Side-chain swaps in a nanobody against an HTH arsR-type domain-containing protein

The target is an HTH arsR-type domain-containing protein.

Target sequence: MMSAMRAFKHPLPAELTLERLLYALSDPVRLEIVRCLSSVAEATCGELDGGRPKSSMSHHFRVLRDAGLVHTRNIGTTHMNSLRTDELDIRFPGLLRCILSQD

Starting nanobody, numbered sequentially along the chain: EVQLVESGGGLVQPGGSLTLSCAASGFTSSDYTMAWYRQAPGKKRELVAGITSRGRAKYMDSVKGRFTISRDNAKNSVYLQMNSLRAEDTAVYYCATAGYGSFSPLKNQRFVLLWGQGTLVTVSS

The two are predicted to dock like this:
């Protein structure tokens, strides 16, 4: 019944803004995370951290979630992260693919 | 059906050359970063070379100057030209597809989207 206290908060598609999306992707670590997630359905923070500190990675995932790029769900004690590709494409048609296809 | 099919493996003498081919079907490979990995007996699979959607190539240190990765978008194919082959290059070579635009997904094989079945290269005198 109650999901609120332990569930991550994610913005609705209508709440997404271009500014937050661009801010989230302006960091090389966050861009790397998003590129990796574009290749899989889900991944843990540990799989995506590249050897970086947990506190730094926790911040990056928070920024990505707030921007509507990443959805995080709990499976037991594990956080599984996925890219909100379909929702982002509805709000900003073709934008994420265009950004990620740049070298 | 979405797949990668490697060909061109075989037996070659040290110092020889060989060209590996990877044909993609069921998707447009030019949109993705493509790569060659190899796995020698008893060793971990390792990245050999990668090529981004825009054609930028990256190589492992031990093959730089000897191997060249390339792509032919008209044939939906990726190639690995291997020159100056050494016994240490003996391995099964795998074609792989990763995400868009960069080498980042290739650093961890967990993020490889699709693997070919592999082609054996044997370098022996």
């Amino acid at each position: 019944m109650m999901s609120a206290m332990r569930a991550f908060k994610h913005p609705l598609p209508a709440e997404l803004t271009l500014e937050r999306l661009l801010y989230a992707l302006s960091d090389p670590v966050r861009l790397e995370i998003v590129r990796c997630l574009s290749s899989v359905a889900e991944a843990t923070c540990g799989e995506l951290d590249g050897g970086r500190p947990k506190s730094s990675m926790s911040h990056h995932f928070r920024v990505l979630r707030d921007a509507g790029l990443v959805h995080t769900r709990n499976i037991g004690t594990t956080h599984m992260n996925s890219l909100r590709t379909d929702e982002l494409d509805i709000r900003f048609p073709g934008l994420l693919r265009c950004i990620l296809s740049q070298d | 059906e979405v797949q990668l099919v490697e060909s061109g493996g075989g037996l070659v003498q040290p110092g020889g050359s060989l060209t590996l081919s990877c044909a993609a079907s069921g998707f447009t490979s030019s949109d993705y970063t493509m790569a060659w990995y190899r796995q020698a007996p008893g060793k971990k699979r390792e990245l050999v070379a990668g090529i981004t959607s825009r054609g930028r190539a990256k190589y492992m240190d031990s093959v730089k100057g000897r191997f060249t990765i390339s792509r032919d978008n008209a044939k939906n194919s990726v190639y690995l030209q291997m020159n100056s082959l050494r016994a240490e290059d003996t391995a099964v070579y795998y074609c792989a597809t990763a995400g868009y635009g960069s080498f980042s997904p290739l650093k961890n094989q967990r993020f490889v989207l699709l693997w070919g079945q592999g082609t054996l290269v044997t370098v022996s005198s």

All structures and binding changes here are computed predictions, and none has been checked by experiment.

Round 1. In the binder's CDR3 loop, Tyr100 lies against target Arg97 and Leu100, with a hydrogen bond to Arg97 and another from its backbone to Arg35. What does Y100W do?

Prediction: Predicted affinity is essentially unchanged, so the starting design remains the template, the best design so far and the basis for the next swap. Trp100 keeps the packing but neither hydrogen bond. Binder Pro105 gains contact with target Cys36, while binder Thr52 stops packing against target Asp103. Aromatic packing may matter more here than those bonds.

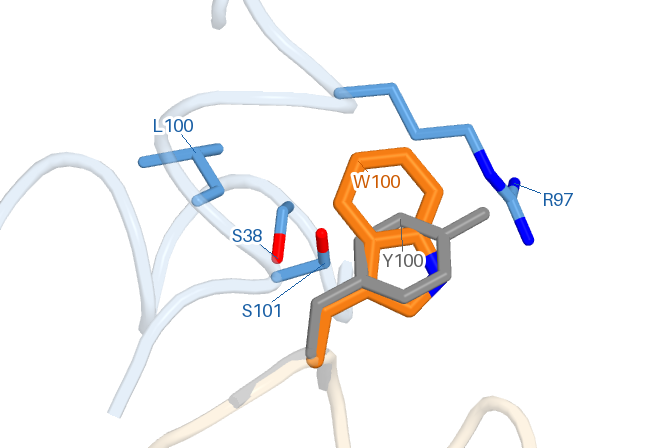
Y100W, with the old side chain in gray, the new one in orange, and target Ser38, Arg97, Leu100 and Ser101 in blue. In every panel, a dashed line is a polar contact in that particular model; some don't hold up in repeat predictions, and the text doesn't count them.

Round 2. Gly55, in the binder's CDR2, has no consistent contact with the target. How does G55A fare?

Prediction: Modelled binding holds level, and the template stays. Ala55 also makes no lasting contact, although its neighbor Arg56 now rests against target Asp103. The added methyl group seems to have little to interact with.

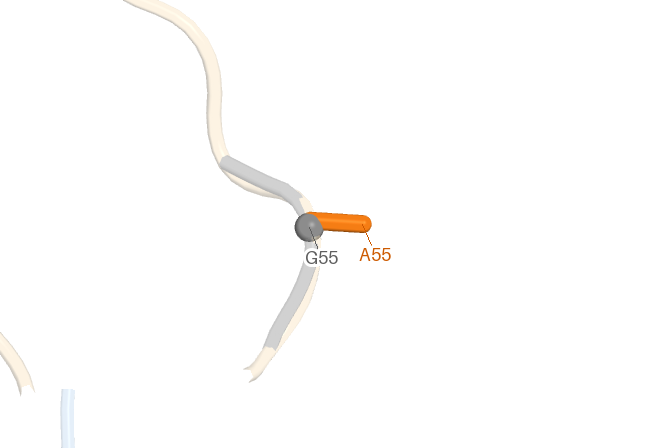
G55A, with no target residue near enough to be drawn.

Round 3. Binder Ser102, in CDR3, sits against target Arg35. What follows when S102G removes its side chain?

Prediction: Predicted affinity increases greatly, and S102G enters the template. Gly102 only grazes target Leu100, but other contacts shift. Binder Arg56, Tyr100 and Ser104 gain packing against target Asp103, Ser38 and Arg35, respectively. Tyr100 loses its hydrogen bond to target Arg97, and binder Arg110 its packing against target Val40. Glycine allows backbone angles that serine disfavors, so it may let the loop settle into a better fit.

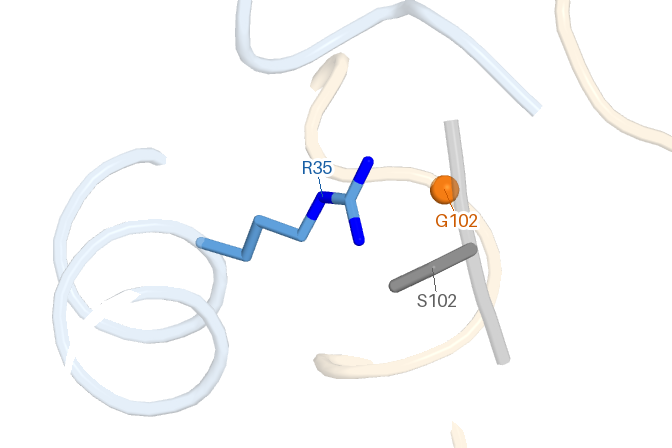
S102G beside target Arg35.

Round 4. Binder Arg110, in CDR3, packs and forms a salt bridge with target Glu47, and hydrogen-bonds to the backbone of Glu42. What is the effect of R110Y?

Prediction: There is little change in computed affinity, and the template keeps arginine. Tyr110 preserves the Glu42 bond and lies against target Val40, Ala43 and Glu47, while binder Asn108 gains a hydrogen bond to the Glu47 backbone. These additions plausibly offset the missing salt bridge.

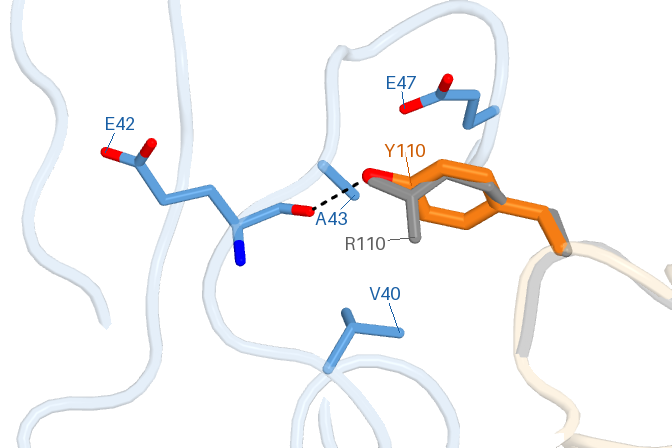
R110Y with target Val40, Glu42, Ala43 and Glu47.

Round 5. Gly101, in the binder's CDR3, lightly touches target Arg35, Ser38 and Leu100. What happens with G101L?

Prediction: The swap is predicted to diminish binding sharply and is dropped. The variant has no reliably modelled position on the target, so its contacts are unknown. Leucine may be too large for the space, or the loop may need glycine's flexibility.

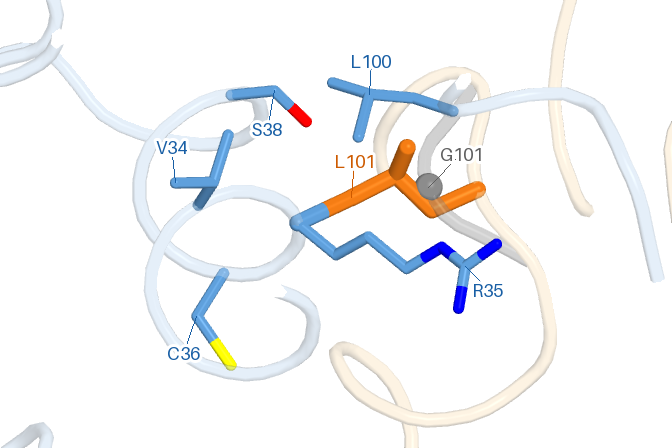
G101L among target Val34, Arg35, Cys36, Ser38 and Leu100.

Round 6. Binder Asn108, also in CDR3, just brushes target Glu47. How does N108G compare with the template?

Prediction: Predicted affinity decreases, so Asn108 stays. Gly108 has no stable target contact. Binder Ser104 loses its packing against target Glu32, as does binder Phe111 against Glu47, though binder Pro105 now meets target Ser39. Glycine here may loosen a stretch that positions other residues.

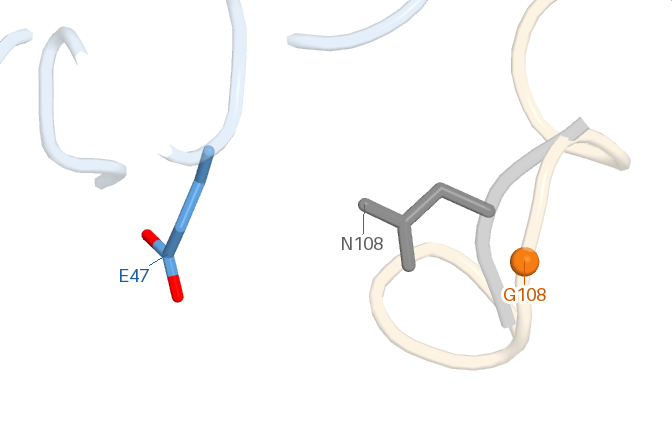
N108G near target Glu47.

Round 7. In CDR2, binder Thr52 hydrogen-bonds to target Asp103. What comes of T52S, which keeps the hydroxyl and removes a methyl group?

Prediction: This swap is predicted to boost binding, and it joins S102G in the template. Ser52 makes the same hydrogen bond, while a salt bridge between binder Lys107 and target Glu32 disappears. The contacts do not explain the gain.

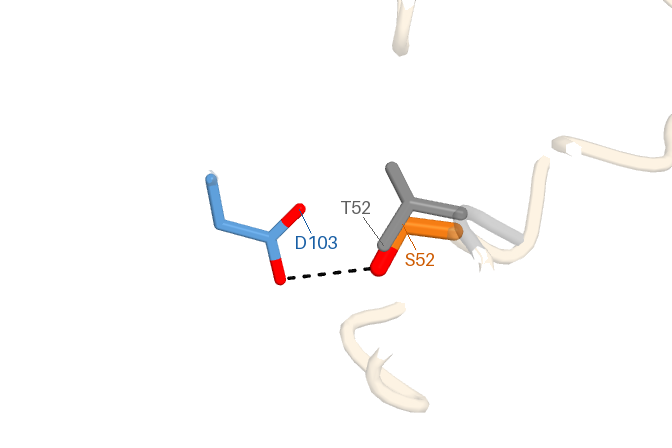
T52S next to target Asp103.

Round 8. Binder Gly99, in CDR3, makes only glancing contact with target Ser39. What does G99H bring?

Prediction: Predicted affinity decreases steeply, and the template is unchanged. His99 presses against target Ser38 and Ser39, and binder Pro105 against target Arg35, but the backbone of binder Ala98 loses its hydrogen bond to Ser39. Despite the added contacts, the ring may push the base of the loop out of place.

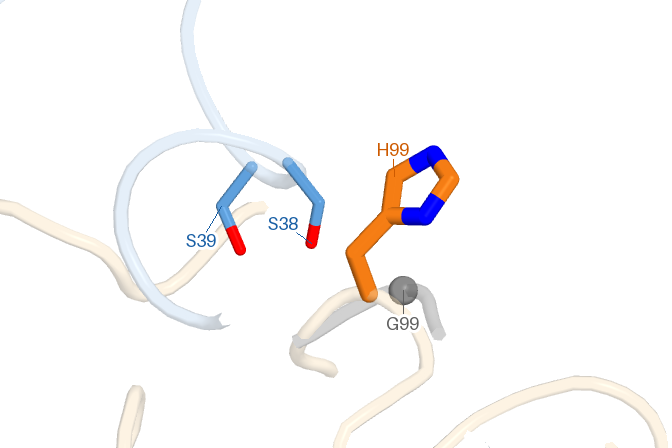
G99H with target Ser38 and Ser39.

Round 9. Binder Arg110 pairs with target Glu47 and bonds to the Glu42 backbone. What if R110D reverses its charge?

Prediction: Binding is predicted to diminish greatly, so arginine is retained. Asp110 loses both interactions and puts a negative charge near Glu47, making repulsion a likely contributor. Elsewhere, binder Gly99 replaces Ala98 in bonding to target Ser39, binder Pro105 meets that serine, and binder Lys107 regains its salt bridge to target Glu32, apparently without making up the loss.

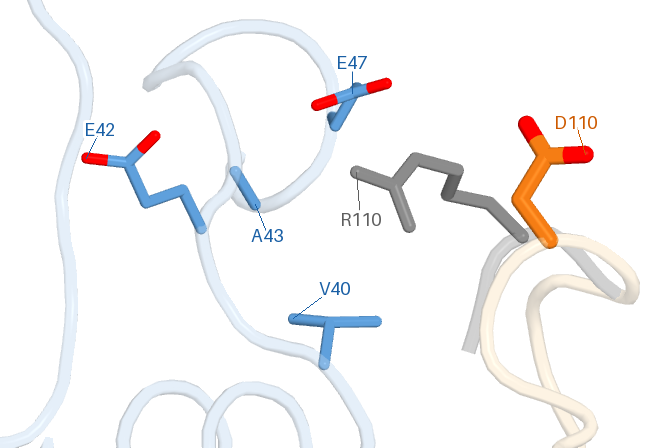
R110D alongside target Val40, Glu42, Ala43 and Glu47.

Round 10. Binder Gly101 skims target Arg35, Ser38 and Leu100. How does the design respond to an acidic side chain there, G101E?

Prediction: A large decrease in affinity is predicted, and glycine stays. No dependable bound structure emerges, so there is no evidence of a salt bridge to Arg35. With leucine and glutamate faring alike, limited room or backbone shape is a likelier cause than charge.

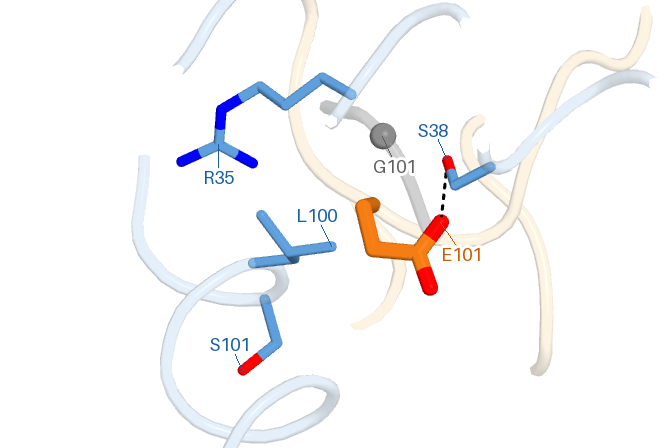
G101E with target Arg35, Ser38, Leu100 and Ser101.

Round 11. Arg54, in the binder's CDR2, hydrogen-bonds to target Gln102 and rests against Asp103. What does R54L change?

Prediction: Predicted affinity decreases, and the swap is set aside. Leu54 touches Gln102, but its side chain cannot form a hydrogen bond, which may account for the decline. The backbone bond to target Ser39 also passes from binder Ala98 to Gly99.

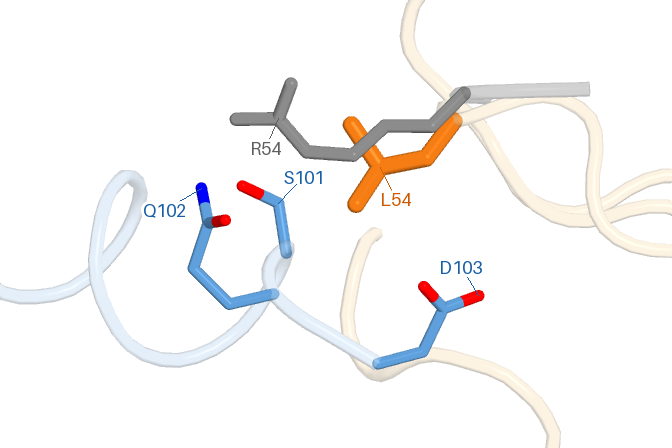
R54L beside target Ser101, Gln102 and Asp103.

Round 12. Binder Pro105, in CDR3, is in faint contact with target Arg35, Cys36 and Ser39. What is expected of P105T?

Prediction: The swap is predicted to diminish binding markedly, so the template keeps proline. Thr105 packs against Cys36. New hydrogen bonds join binder Ser53 to the target's Ser101 backbone and the binder's Tyr100 backbone to Arg35, while binder Ser104 loses its packing against Arg35. Proline's ring probably holds a loop shape worth more than the added bonds.

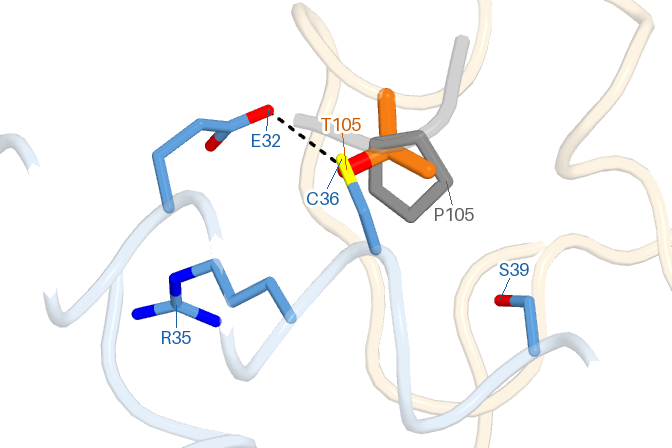
P105T among target Glu32, Arg35, Cys36 and Ser39.

Round 13. Binder Arg110 still engages target Glu47 and the backbone of Glu42. Where does R110F lead?

Prediction: Computed affinity decreases sharply, and the template stands. The variant cannot be placed on the target with confidence. Phenylalanine differs from the tolerated tyrosine only in lacking a hydroxyl, which suggests that the hydrogen bond to Glu42 matters. Aspartate also failed to make that bond.

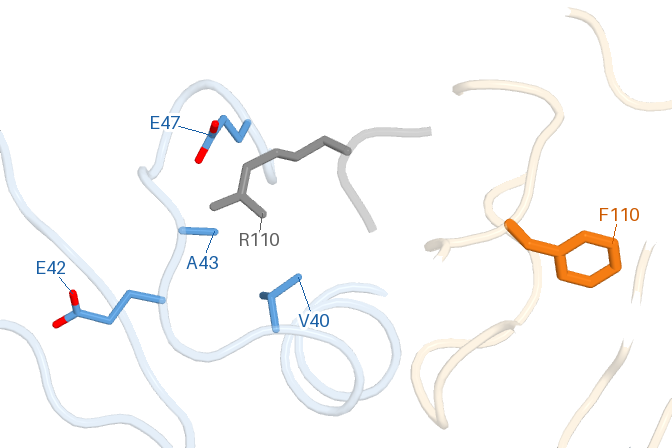
R110F overlaid on the template's pose, with target Val40, Glu42, Ala43 and Glu47.

Round 14. In the current template, CDR3 residue Lys107 only just reaches target Glu32. What results from K107N?

Prediction: Binding is predicted to diminish, and lysine remains. Asn107 makes no persistent contact with the target. A long, positive side chain may offer useful attraction to Glu32 even without a steady salt bridge.

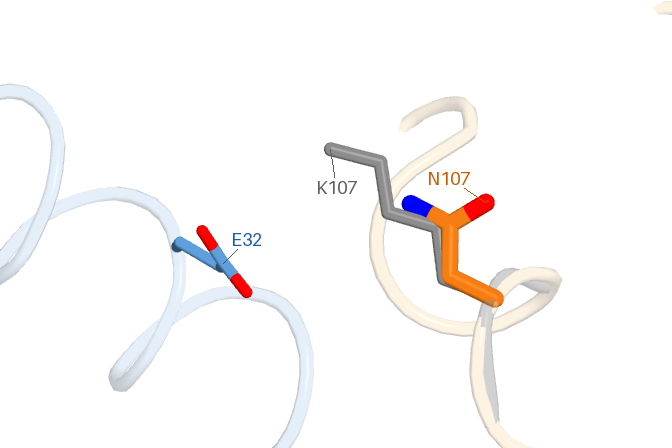
K107N with target Glu32.

Round 15. Binder Phe111, in CDR3, nestles among target Cys36, Val40, Ala43, Glu47 and Leu48. How does F111K turn out?

Prediction: Predicted affinity decreases greatly, and Phe111 is kept. The modelled complex is too uncertain to assign contacts. This largely nonpolar patch probably suits an aromatic ring much better than a charged group that is costly to bury, even with Glu47 nearby.

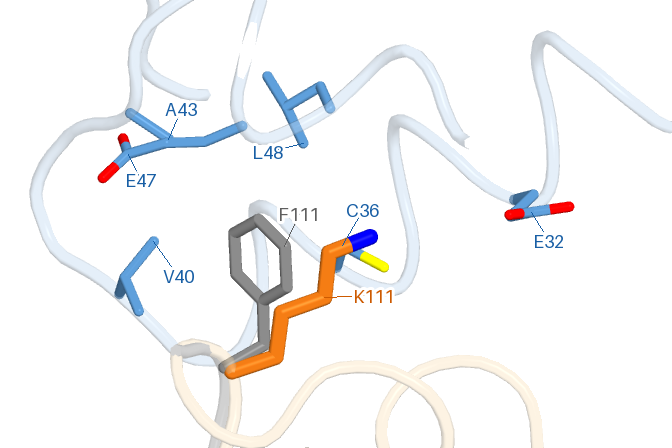
F111K overlaid on the template's pose, with target Glu32, Cys36, Val40, Ala43, Glu47 and Leu48.

Round 16. Binder Arg54 bonds to target Gln102 and lies against Asp103. What difference does R54Y make?

Prediction: Expected affinity is about the same, so the template keeps arginine. Tyr54 hydrogen-bonds to Gln102 and packs against it and target Ser101. Binder Phe103 gains packing and a backbone bond to Asp103, and the binder's Gly101 backbone bonds to target Arg35. Binder Ser52 and Ala98 lose their bonds to target Asp103 and Ser39, respectively. Set beside leucine, this suggests that bonding to Gln102 matters more than positive charge.

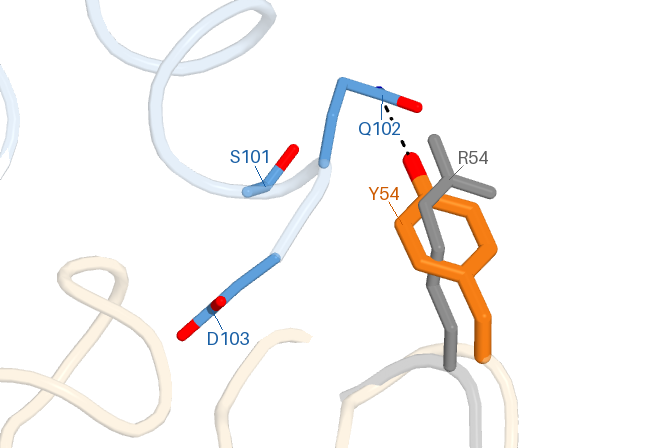
R54Y near target Ser101, Gln102 and Asp103.

Round 17. Leu113, near the end of the binder's CDR3, has marginal contact with target Ser39. What does the polar swap L113N do?

Prediction: Predicted affinity increases, and L113N is added to the template. Asn113 hydrogen-bonds to the backbone of Ser39, while binder Ala98 loses its bond to that residue. The binder's Gly101 backbone now bonds to target Arg35, and binder Pro105 settles against target Arg35 and Cys36. The amide seems to supply an anchor that leucine cannot, perhaps helping to seat the loop.

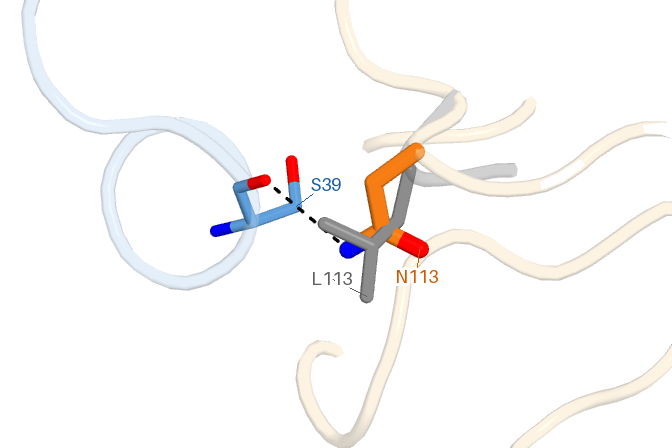
L113N beside target Ser39.

Round 18. Binder Tyr100 now lies against target Ser38, Arg97 and Leu100. What does Y100W do in this template?

Prediction: Modelled affinity stays about level, and tyrosine is retained. Trp100 keeps those contacts and also reaches target Leu96. As in round 1, either aromatic ring appears to cover this surface adequately.

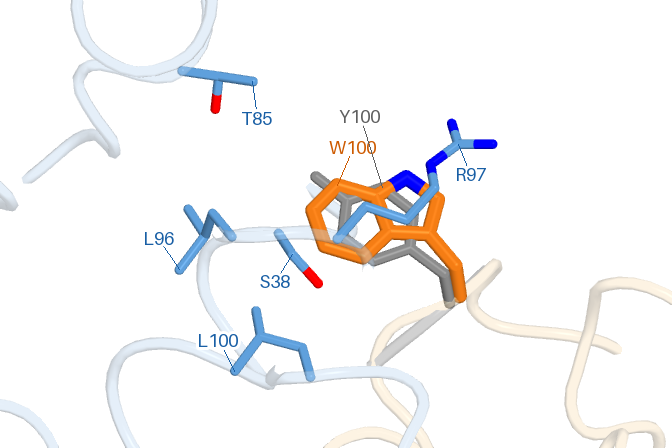
Y100W with target Ser38, Thr85, Leu96, Arg97 and Leu100.

The best design overall carries T52S, S102G and L113N. Its predicted affinity is far above that of the starting nanobody, and its interface is modelled with confidence.

Final sequence: EVQLVESGGGLVQPGGSLTLSCAASGFTSSDYTMAWYRQAPGKKRELVAGISSRGRAKYMDSVKGRFTISRDNAKNSVYLQMNSLRAEDTAVYYCATAGYGGFSPLKNQRFVNLWGQGTLVTVSS

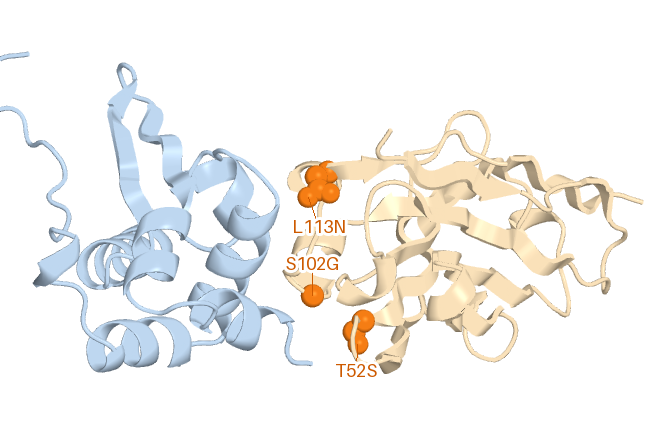
The whole final complex, with the target in pale blue, the binder in pale orange and the side chains that differ from the start as orange spheres.

Against this target, the predictions favor an interface carried mainly by CDR3. Binder Phe111 supplies a nonpolar ring for the patch around target Cys36, Val40 and Leu48, and tyrosine or tryptophan at binder position 100 covers target Arg97 and Leu100. Binder position 110 favors arginine or tyrosine, both able to donate a hydrogen bond to the target's Glu42 backbone, and position 113 favors asparagine, which bonds to the target's Ser39 backbone. In CDR2, the preference is for serine at 52, facing target Asp103, and arginine or tyrosine at 54, bonding to target Gln102.

The shape of the binder's loop appears to matter as well. The predictions favor glycine at 99, 101 and 102, together with Pro105, Lys107 and Asn108, although each made only light contact when examined. They argue against bulk at 99 or 101, threonine at 105, glycine at 108, an acid at 110, lysine at 111, and purely nonpolar side chains at 54 or 110.